Interface edits in a minibinder against ribosomal RNA large subunit methyltransferase H

The target was ribosomal RNA large subunit methyltransferase H from Bacteroidota.

Target sequence: MAIKFIVVGNTKEKFYRQSEDEYLKRLNKYCKLQYVVIPSSKKSILREECLRMEEEQLQKHIGQMDYVILMDEKGEEYSSRKFAKKLNENLVHRANLTFIIGGAFGFSDVIRARANDLWSLSRLTFPHHLVRTIFLEQLYRAFTILNGEKYHND

Starting minibinder sequence: GLSREERRERRARLLRRFREAAEDFEAAAEEAAEDGGEENDRRFFRAFILFILEFLELQRAAENEEEYREAEREMREVFRGYPEFYEELFGR

The predicted pose of the binder on its target:
């Protein structure tokens, strides 16, 4: 099972990068997870130019056959059990499943048009260094549910 | 679907899980404060993420705006002793 997870912006602090690596290791026993980090635009750049630059980078990593799910606050929110169910349905039916967390301004119209679905973690806006880790924990919980495992805190 | 009684039981269960995660977060924060170190810091951060996820689970199960706001009030009560984390999450 292959999942691509694309995020906008580098994690600058070593502690948070190490945390991400730990989640990637945990997830590796359930799926082949490809973690792709694209550069964020500087805040001094206009919103439309920022979105265009991020669009260009995202398109390089989105394969023609990818089933693309954007993580967006306007997307559908799911309980952990429903998230697991939806995840499984896509893994069974899609050769390449790609999740994307956008930058500060969200997604360009081109990326939104390319997307196959919109999911949401929350109506709340989280800082960049937290939202990707929350997603990885949600993904880990989904796999434990699908495998009938107890959800463990190591 | 679930009956009205089953939905009330589900929410009660989610509230209990949320409060247990809050207790785990608080315990991990105290351990990290007393005995700094990479392992304690990692356990604290994981506890924080798990606590956030249980909060979100409680909000996702809300059947109306009052239940949704109740979840947020419960979260604020926990963060009364940790205002810097509240500001990090909700400081917009």
């Amino acid at each position: 099972m292959a999942i691509k997870f694309i995020v906008v912006g580098n994690t600058k602090e070593k502690f948070y990068r190490q945390s991400e690596d730990e989640y990637l290791k945990r997830l590796n026993k359930y799926c082949k997870l490809q973690y792709v980090v694209i550069p964020s635009s500087k805040k001094s750049i206009l919103r439309e130019e920022c979105l265009r630059m991020e669009e260009e980078q995202l398109q390089k990593h989105i394969g023609q056959m990818d089933y693309v799910i954007l993580m967006d606050e306007k997307g559908e929110e799911y309980s952990s059990r429903k998230f697991a169910k939806k995840l499984n349905e896509n893994l069974v039916h899609r050769a390449n499943l790609t999740f994307i967390i956008g930058g500060a301004f969200g997604f360009s119209d081109v990326i939104r048009a390319r997307a196959n679905d919109l999911w949401s973690l929350s109506r709340l806006t989280f800082p960049h260094h937290l939202v990707r880790t929350i997603f990885l924990e949600q993904l880990y919980r989904a796999f434990t549910i699908l495998n009938g495992e107890k959800y463990h805190n190591d | 679907g679930l009956s009205r009684e089953e939905r009330r039981e589900r929410r009660a269960r989610l509230l209990r899980r949320f409060r247990e995660a809050a207790e785990d977060f608080e315990a991990a924060a105290e351990e990290a404060a007393e005995d700094g170190g990479e392992e304690n810091d990692r356990r604290f951060f994981r506890a924080f993420i798990l606590f956030i996820l249980e909060f979100l689970e409680l909000q996702r199960a809300a059947e109306n705006e009052e239940e949704y706001r109740e979840a947020e009030r419960e979260m604020r009560e926990v963060f009364r002793g940790y205002p810097e984390f509240y500001e990090e999450l909700f400081g917009r």

All structures and outcomes were computed rather than measured, with each effect drawn from a comparison of predicted interfaces.

Trial 1 changed binder Ile49 to Trp, Glu65 to Gln and Phe90 to Val, and the predicted effect was strongly negative. Ile49, on helix 2, had rested against target Thr133, Ile134 and Glu137, while Glu65 had paired with target Arg123 and Phe90 had touched target Leu124. The variant could not be placed reliably. Tryptophan may have been too bulky, though its effect was not isolated.

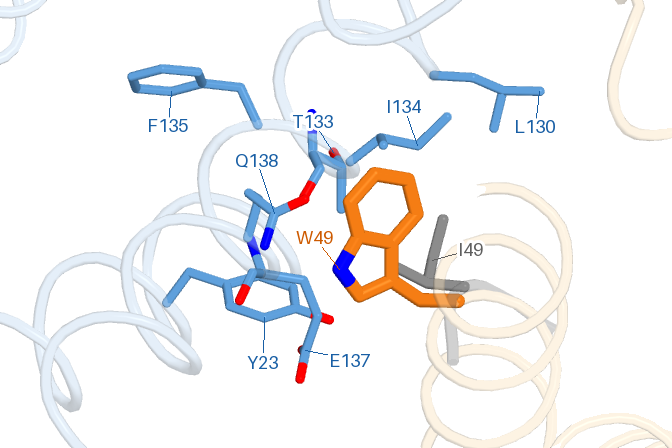
Ile49 to Trp, with the old side chain in gray, the new one in orange, and target residues including Thr133, Ile134 and Glu137 in blue. The close-ups each come from a single predicted structure, whose polar contacts are dashed; only those that persist from model to model count as bonds in the text.

In trial 2, Arg42 to Thr, Phe45 to Tyr and Leu56 to Lys, all on helix 2, were predicted to impair binding severely. Position 42 lost its salt bridge to target Glu22, and the ring at 45 kept target Phe15 but left Tyr16, Ser19, Leu130 and Thr133. Lys56 reached target Glu77 but gave up target Phe126. The new charge pair apparently could not offset these losses.

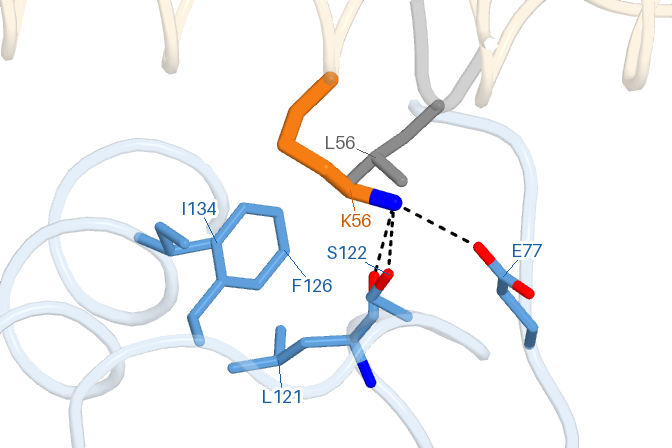
Leu56 to Lys, beside target Glu77, Leu121, Ser122 and Phe126.

Trial 3 combined Arg17 to Glu, Ile49 to Pro and Phe55 to Glu, and was predicted to destabilize the complex greatly. No dependable arrangement emerged. Reversing the charge at 17 might have eased repulsion from target Arg141, but proline probably disturbed helix 2, and Glu55 put a charge where a ring had covered target Leu124.

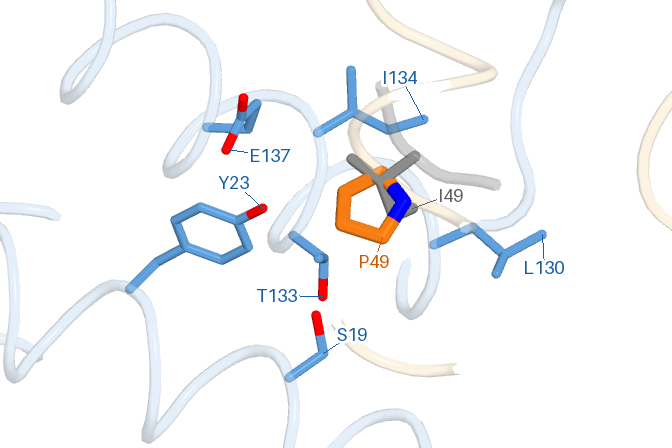
Ile49 to Pro, near target Thr133, Ile134 and Glu137.

For trial 4, Arg17 to Lys, Leu50 to Ile and Leu53 to Trp, the predicted effect was negative. Lys17 had no lasting partner, and Ile50 exchanged target Glu137 for Asn153. Trp53 kept the leucine's contacts with target Glu137, Gln138 and Arg141, also touching Ser80 and hydrogen bonding to Gln138. These added contacts left the decline unexplained.

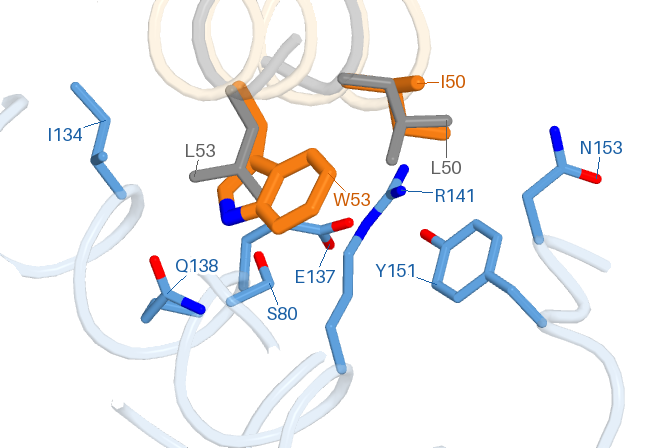
Leu53 to Trp and Leu50 to Ile, with target Glu137, Gln138, Arg141 and Tyr151.

Trial 5 introduced Glu38 to Lys, Leu53 to Ala and Glu88 to Asp, which together were predicted to be damaging. Position 38 lost only a marginal contact, and Asp88 hydrogen bonded to target Tyr16 instead of His129. Ala53 still touched target Glu137 but no longer Gln138 or Arg141, suggesting that it underfilled the site.

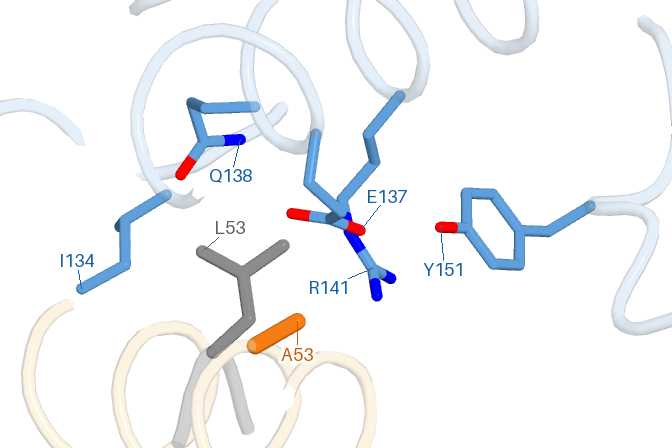
Leu53 to Ala, facing target Glu137, Gln138 and Arg141.

In trial 6, Arg17 to Glu, Phe45 to Met and Phe48 to Pro had a large negative predicted effect, and the binder's placement became uncertain. Both replaced rings had lain against target Leu130. Their removal could have contributed, as could proline, which lacks the amide hydrogen needed to continue a helix's hydrogen bonds.

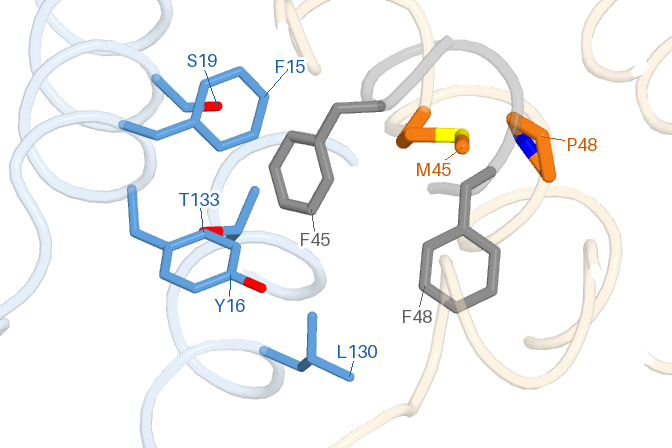
Phe45 to Met and Phe48 to Pro, near target Phe15, Tyr16 and Leu130.

Trial 7 changed Phe45 to Trp, Glu57 to Arg and Glu88 to Tyr, and was predicted to impair binding greatly. Trp45 retained only target Phe15 and Tyr16, and Tyr88 bonded to target Tyr16 in place of His129. Arg57 lost the glutamate's hydrogen bonds to target Ser80 and brought a positive charge close to target Arg141, a likely source of repulsion.

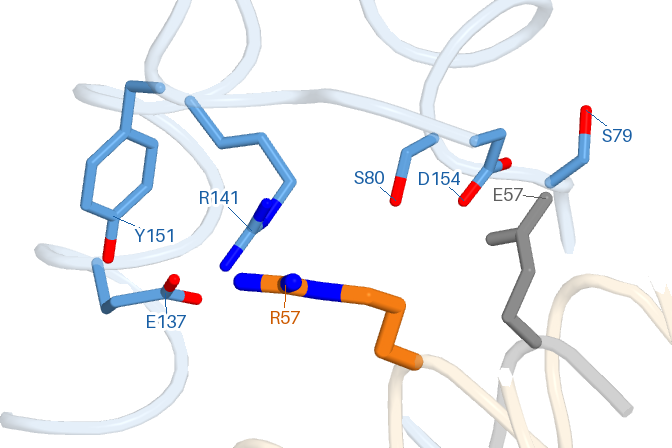
Glu57 to Arg, beside target Ser79, Ser80 and Arg141.

Trial 8 changed Asp41 to Ala, Leu50 to Ile and Glu57 to Asp, and was predicted to improve binding. The shorter acid at 57 kept hydrogen bonds to the backbone and side chain of target Ser80 and added a salt bridge to target Arg141. Ala41 offered target Phe15 a nonpolar neighbour, while Ile50 lay against target Glu137 and His152. These changes plausibly outweighed the lost pairing of binder Glu65 with target Arg123. All three edits were carried forward, and this design replaced the start as the running best.

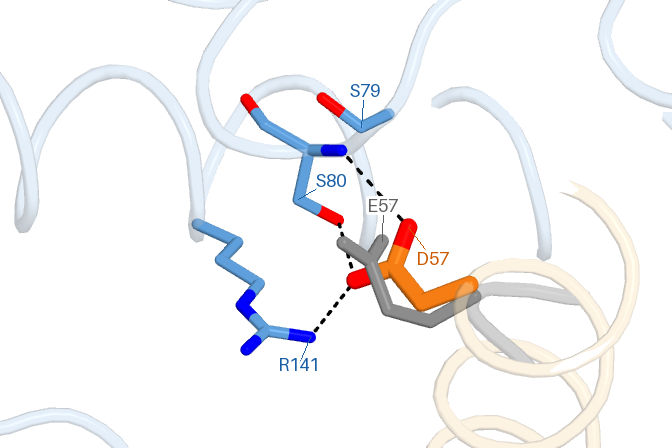
Glu57 to Asp, beside target Ser79, Ser80 and Arg141.

In trial 9, Ala41 to Lys, Phe45 to Tyr and Ile50 to Val were predicted to be highly damaging. The binder shifted, with Lys41 still on target Phe15 but Tyr45 now meeting target Glu13, Phe15 and Tyr16. The smaller Val50 made no persistent contact, and binder Arg42 parted from target Glu22. Lost packing along helix 2 may have been responsible.

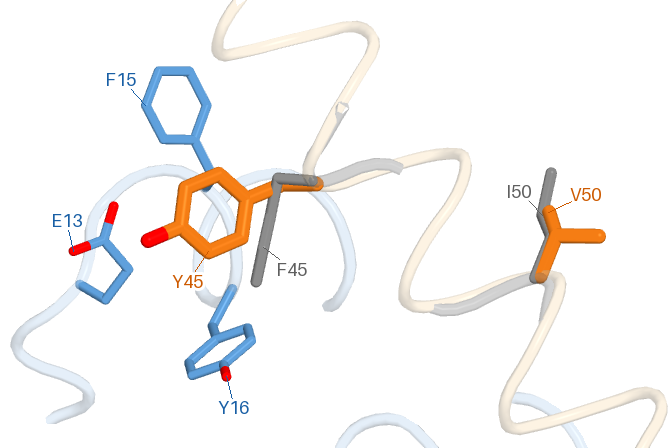
Phe45 to Tyr and Ile50 to Val, with target Glu13, Phe15 and Tyr16.

Trial 10 comprised Arg17 to Lys, Ala41 to Gly and Asp57 to Leu, with a strongly negative predicted effect. The binder moved, position 17 lost a salt bridge to target Asp154, and Gly41 only grazed target Phe15. Leu57 touched target Arg141 but lost both the charge pairing and the hydrogen bonds to target Ser80, consistent with a preference for an acid there.

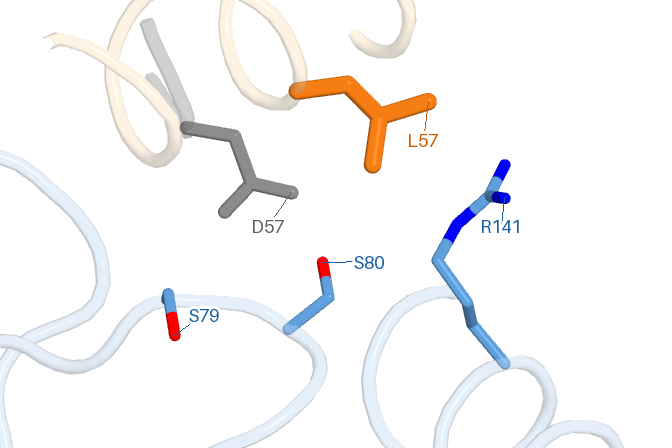
Asp57 to Leu, near target Ser79, Ser80 and Arg141.

The edits of trial 11, Ala21 to Leu, Glu54 to Gln and Leu56 to Ala, were predicted to destabilize the complex substantially. Neutral Gln54 gave up the salt bridge to target Arg141, and Ala56 seemed too small to reproduce the packing against target Ser122 and Phe126. On binder helix 1, Leu21 found no steady partner, and Arg17 and Asp24 lost polar contacts.

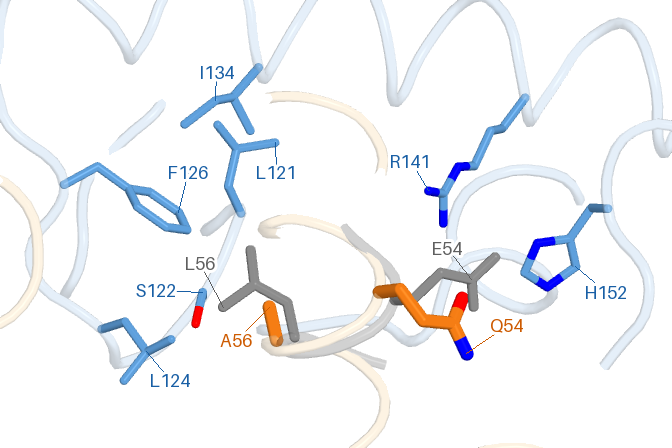
Leu56 to Ala and Glu54 to Gln, with target Ser122, Phe126 and Arg141.

Trial 12 combined Phe45 to Tyr, Leu56 to Phe and Arg60 to Leu, and was predicted to stabilize the complex. Phe56 kept target Ser122 and Phe126 and added Leu121, perhaps filling this largely nonpolar patch better. Leu60 lay along target Glu77, Tyr78 and Ser79, without the arginine's salt bridge and hydrogen bonds. Unlike in trials 2 and 9, Tyr45 preserved all the phenylalanine's contacts, so its fit seemed to depend on the accompanying edits. All three edits entered the running best.

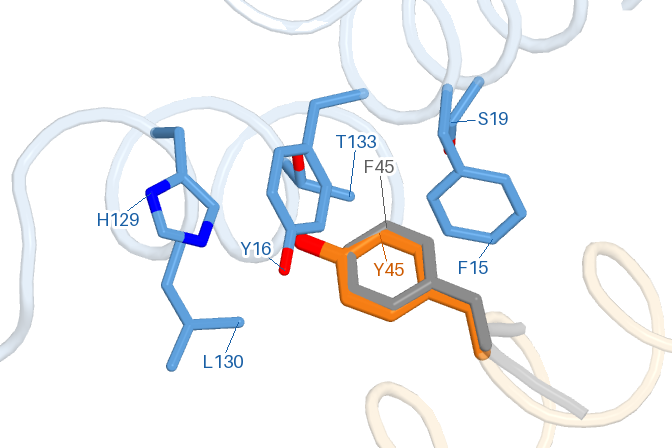
Phe45 to Tyr, among target Phe15, Tyr16, Ser19, Leu130 and Thr133.

In trial 13, Arg42 to Leu, Phe48 to Tyr and Glu54 to Asp were predicted to be advantageous. Position 42 traded its salt bridge with target Glu22 for packing against target Phe15, Gln18 and Ser19, possibly a good exchange because exposed charge pairs often contribute little. Tyr48 stayed on target Leu130, and Asp54 maintained the bridge to target Arg141. The edits were carried forward together as the running best, their separate contributions unresolved.

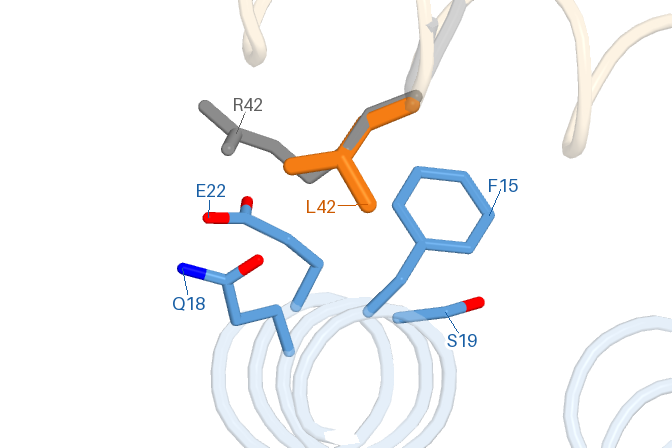
Arg42 to Leu, beside target Phe15, Gln18, Ser19 and Glu22.

Trial 14 changed Val78 to Ile on helix 3, and Glu88 to Leu and Leu89 to Ile on helix 4. The predicted effect was negative. Position 78 remained without a regular contact, but the binder docked differently, with positions 88 and 89 leaving target Phe126, Pro127, His129 and Leu130 for target Ser80, Gln138 and Arg141. The hydrogen bond from Glu88 to target His129 may have helped set the earlier orientation.

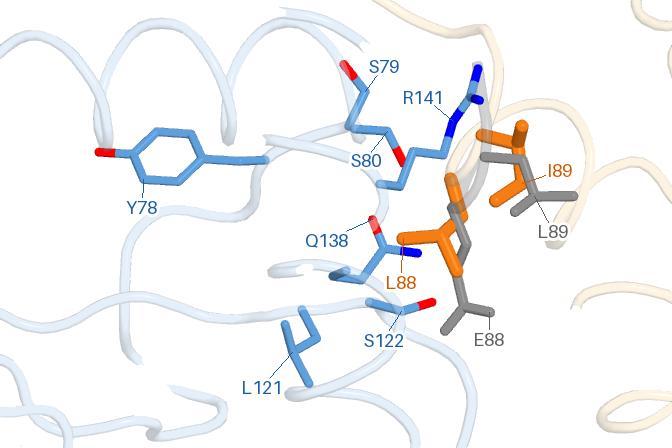
Glu88 to Leu and Leu89 to Ile, with target Ser80, Gln138 and Arg141.

For trial 15, Ala29 to Arg, Tyr82 to Phe and Tyr86 to Met were predicted to impair binding severely. None of these positions, in helix 1, a loop and helix 4 respectively, engaged the target consistently before or after. The binder nevertheless shifted, and its Ile50 left target Glu137 and Tyr151. Direct contacts did not explain this, though the binder's internal packing may have changed.

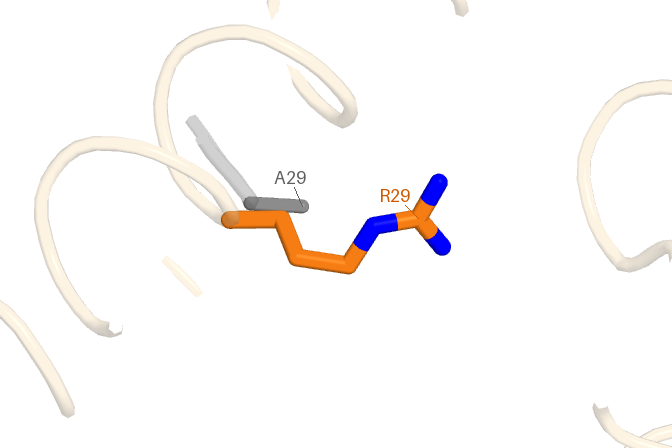
Ala29 to Arg, with no target residue near enough to be drawn.

Trial 16 introduced Leu53 to Met, Asp57 to Glu and Leu89 to Lys, and was predicted to be very damaging. No reliable complex was obtained. Lys89 put a charge where leucine had met target Phe126, and flexible methionine replaced a well-packed leucine. Glutamate at 57 had been compatible with the starting complex, so it was unlikely to be the whole cause.

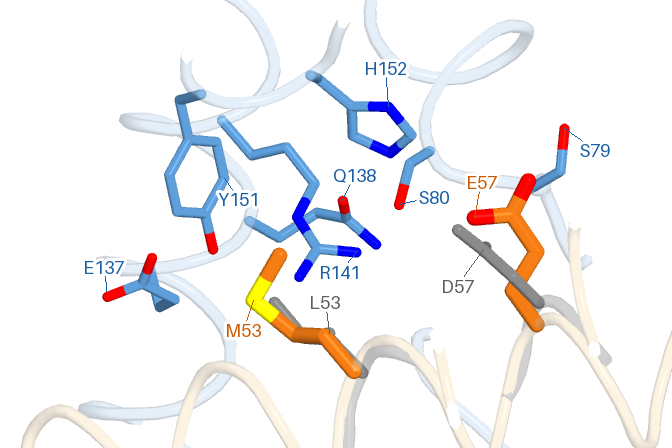
Leu53 to Met and Asp57 to Glu, near target Ser80, Glu137, Gln138 and Arg141.

In trial 17, Tyr45 to Leu, Ile50 to Met and Leu53 to Phe gave a strongly negative predicted effect. Position 45 lost target Ser19 and Thr133, and position 50 lost target Glu137. Phe53 kept the leucine's partners, but binder Tyr48 and Ile52 came away from target Leu130, and Ile52 also from target Ile134. The larger ring may have held helix 2 off the surface.

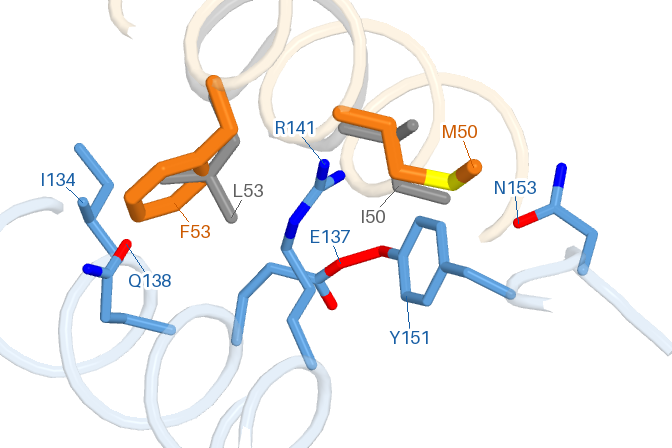
Leu53 to Phe and Ile50 to Met, with target Ile134, Glu137, Arg141 and Tyr151.

Trial 18 combined Glu38 to Asp, Leu42 to Val and Asp57 to Pro, and was predicted to destabilize the complex greatly. The binder could not be positioned with confidence. Both edited side chains that had met target Gln18 were shortened, while proline removed the acid serving target Ser80 and Arg141 and probably distorted helix 2.

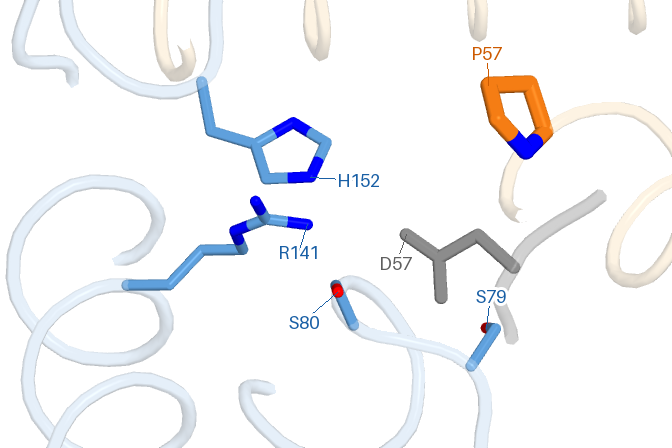
Asp57 to Pro, near target Ser79, Ser80 and Arg141.

The best design overall came from trial 13 and included the edits of trials 8 and 12. Its interface was modelled with confidence, and it was predicted to bind far better than the starting design.

Final sequence: GLSREERRERRARLLRRFREAAEDFEAAAEEAAEDGGEENALRFYRAYIIFILDFFDLQLAAENEEEYREAEREMREVFRGYPEFYEELFGR

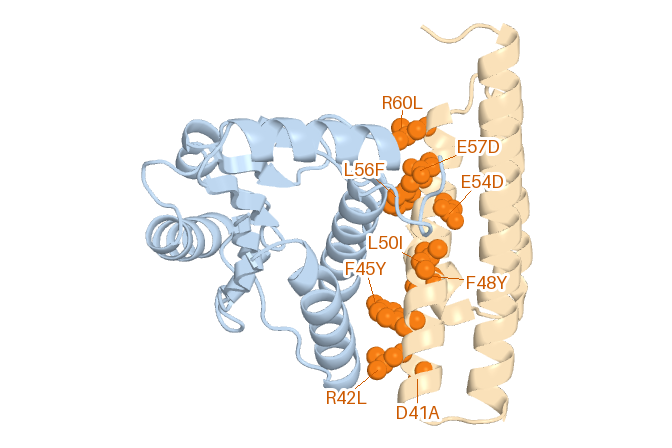
The final complex, with the target in pale blue, the binder in pale orange and side chains that differ from the start as orange spheres.

Overall, the predictions favored a largely nonpolar face on binder helix 2. Ala41, Leu42 and Tyr45 covered the area around target Phe15, while Tyr48, Ile49, Ile50, Ile52 and Leu53 followed the target helix from Leu130 to Arg141. Phenylalanine or tyrosine suited positions 45 and 48, and medium-sized branched side chains suited 49, 50 and 53. The favored design also placed an aromatic ring at 56 against target Leu121 and Phe126, and leucine at 60 beside target Glu77. Its main polar anchors were aspartates at 54 and 57 facing target Arg141, with Asp57 also bonding to target Ser80. On helix 4, Glu88 met target His129 and Leu89 met target Phe126.

Because edits always came in groups, these preferences remained inferences. The predictions disfavored designs with proline in helix 2, tryptophan at 45 or 49, replacements for Leu53, a small or charged residue at 56, or no acid at 54 or 57. They also favored leaving Ala29, Tyr82 and Tyr86 as they were, even though these binder residues had no steady contact with the target.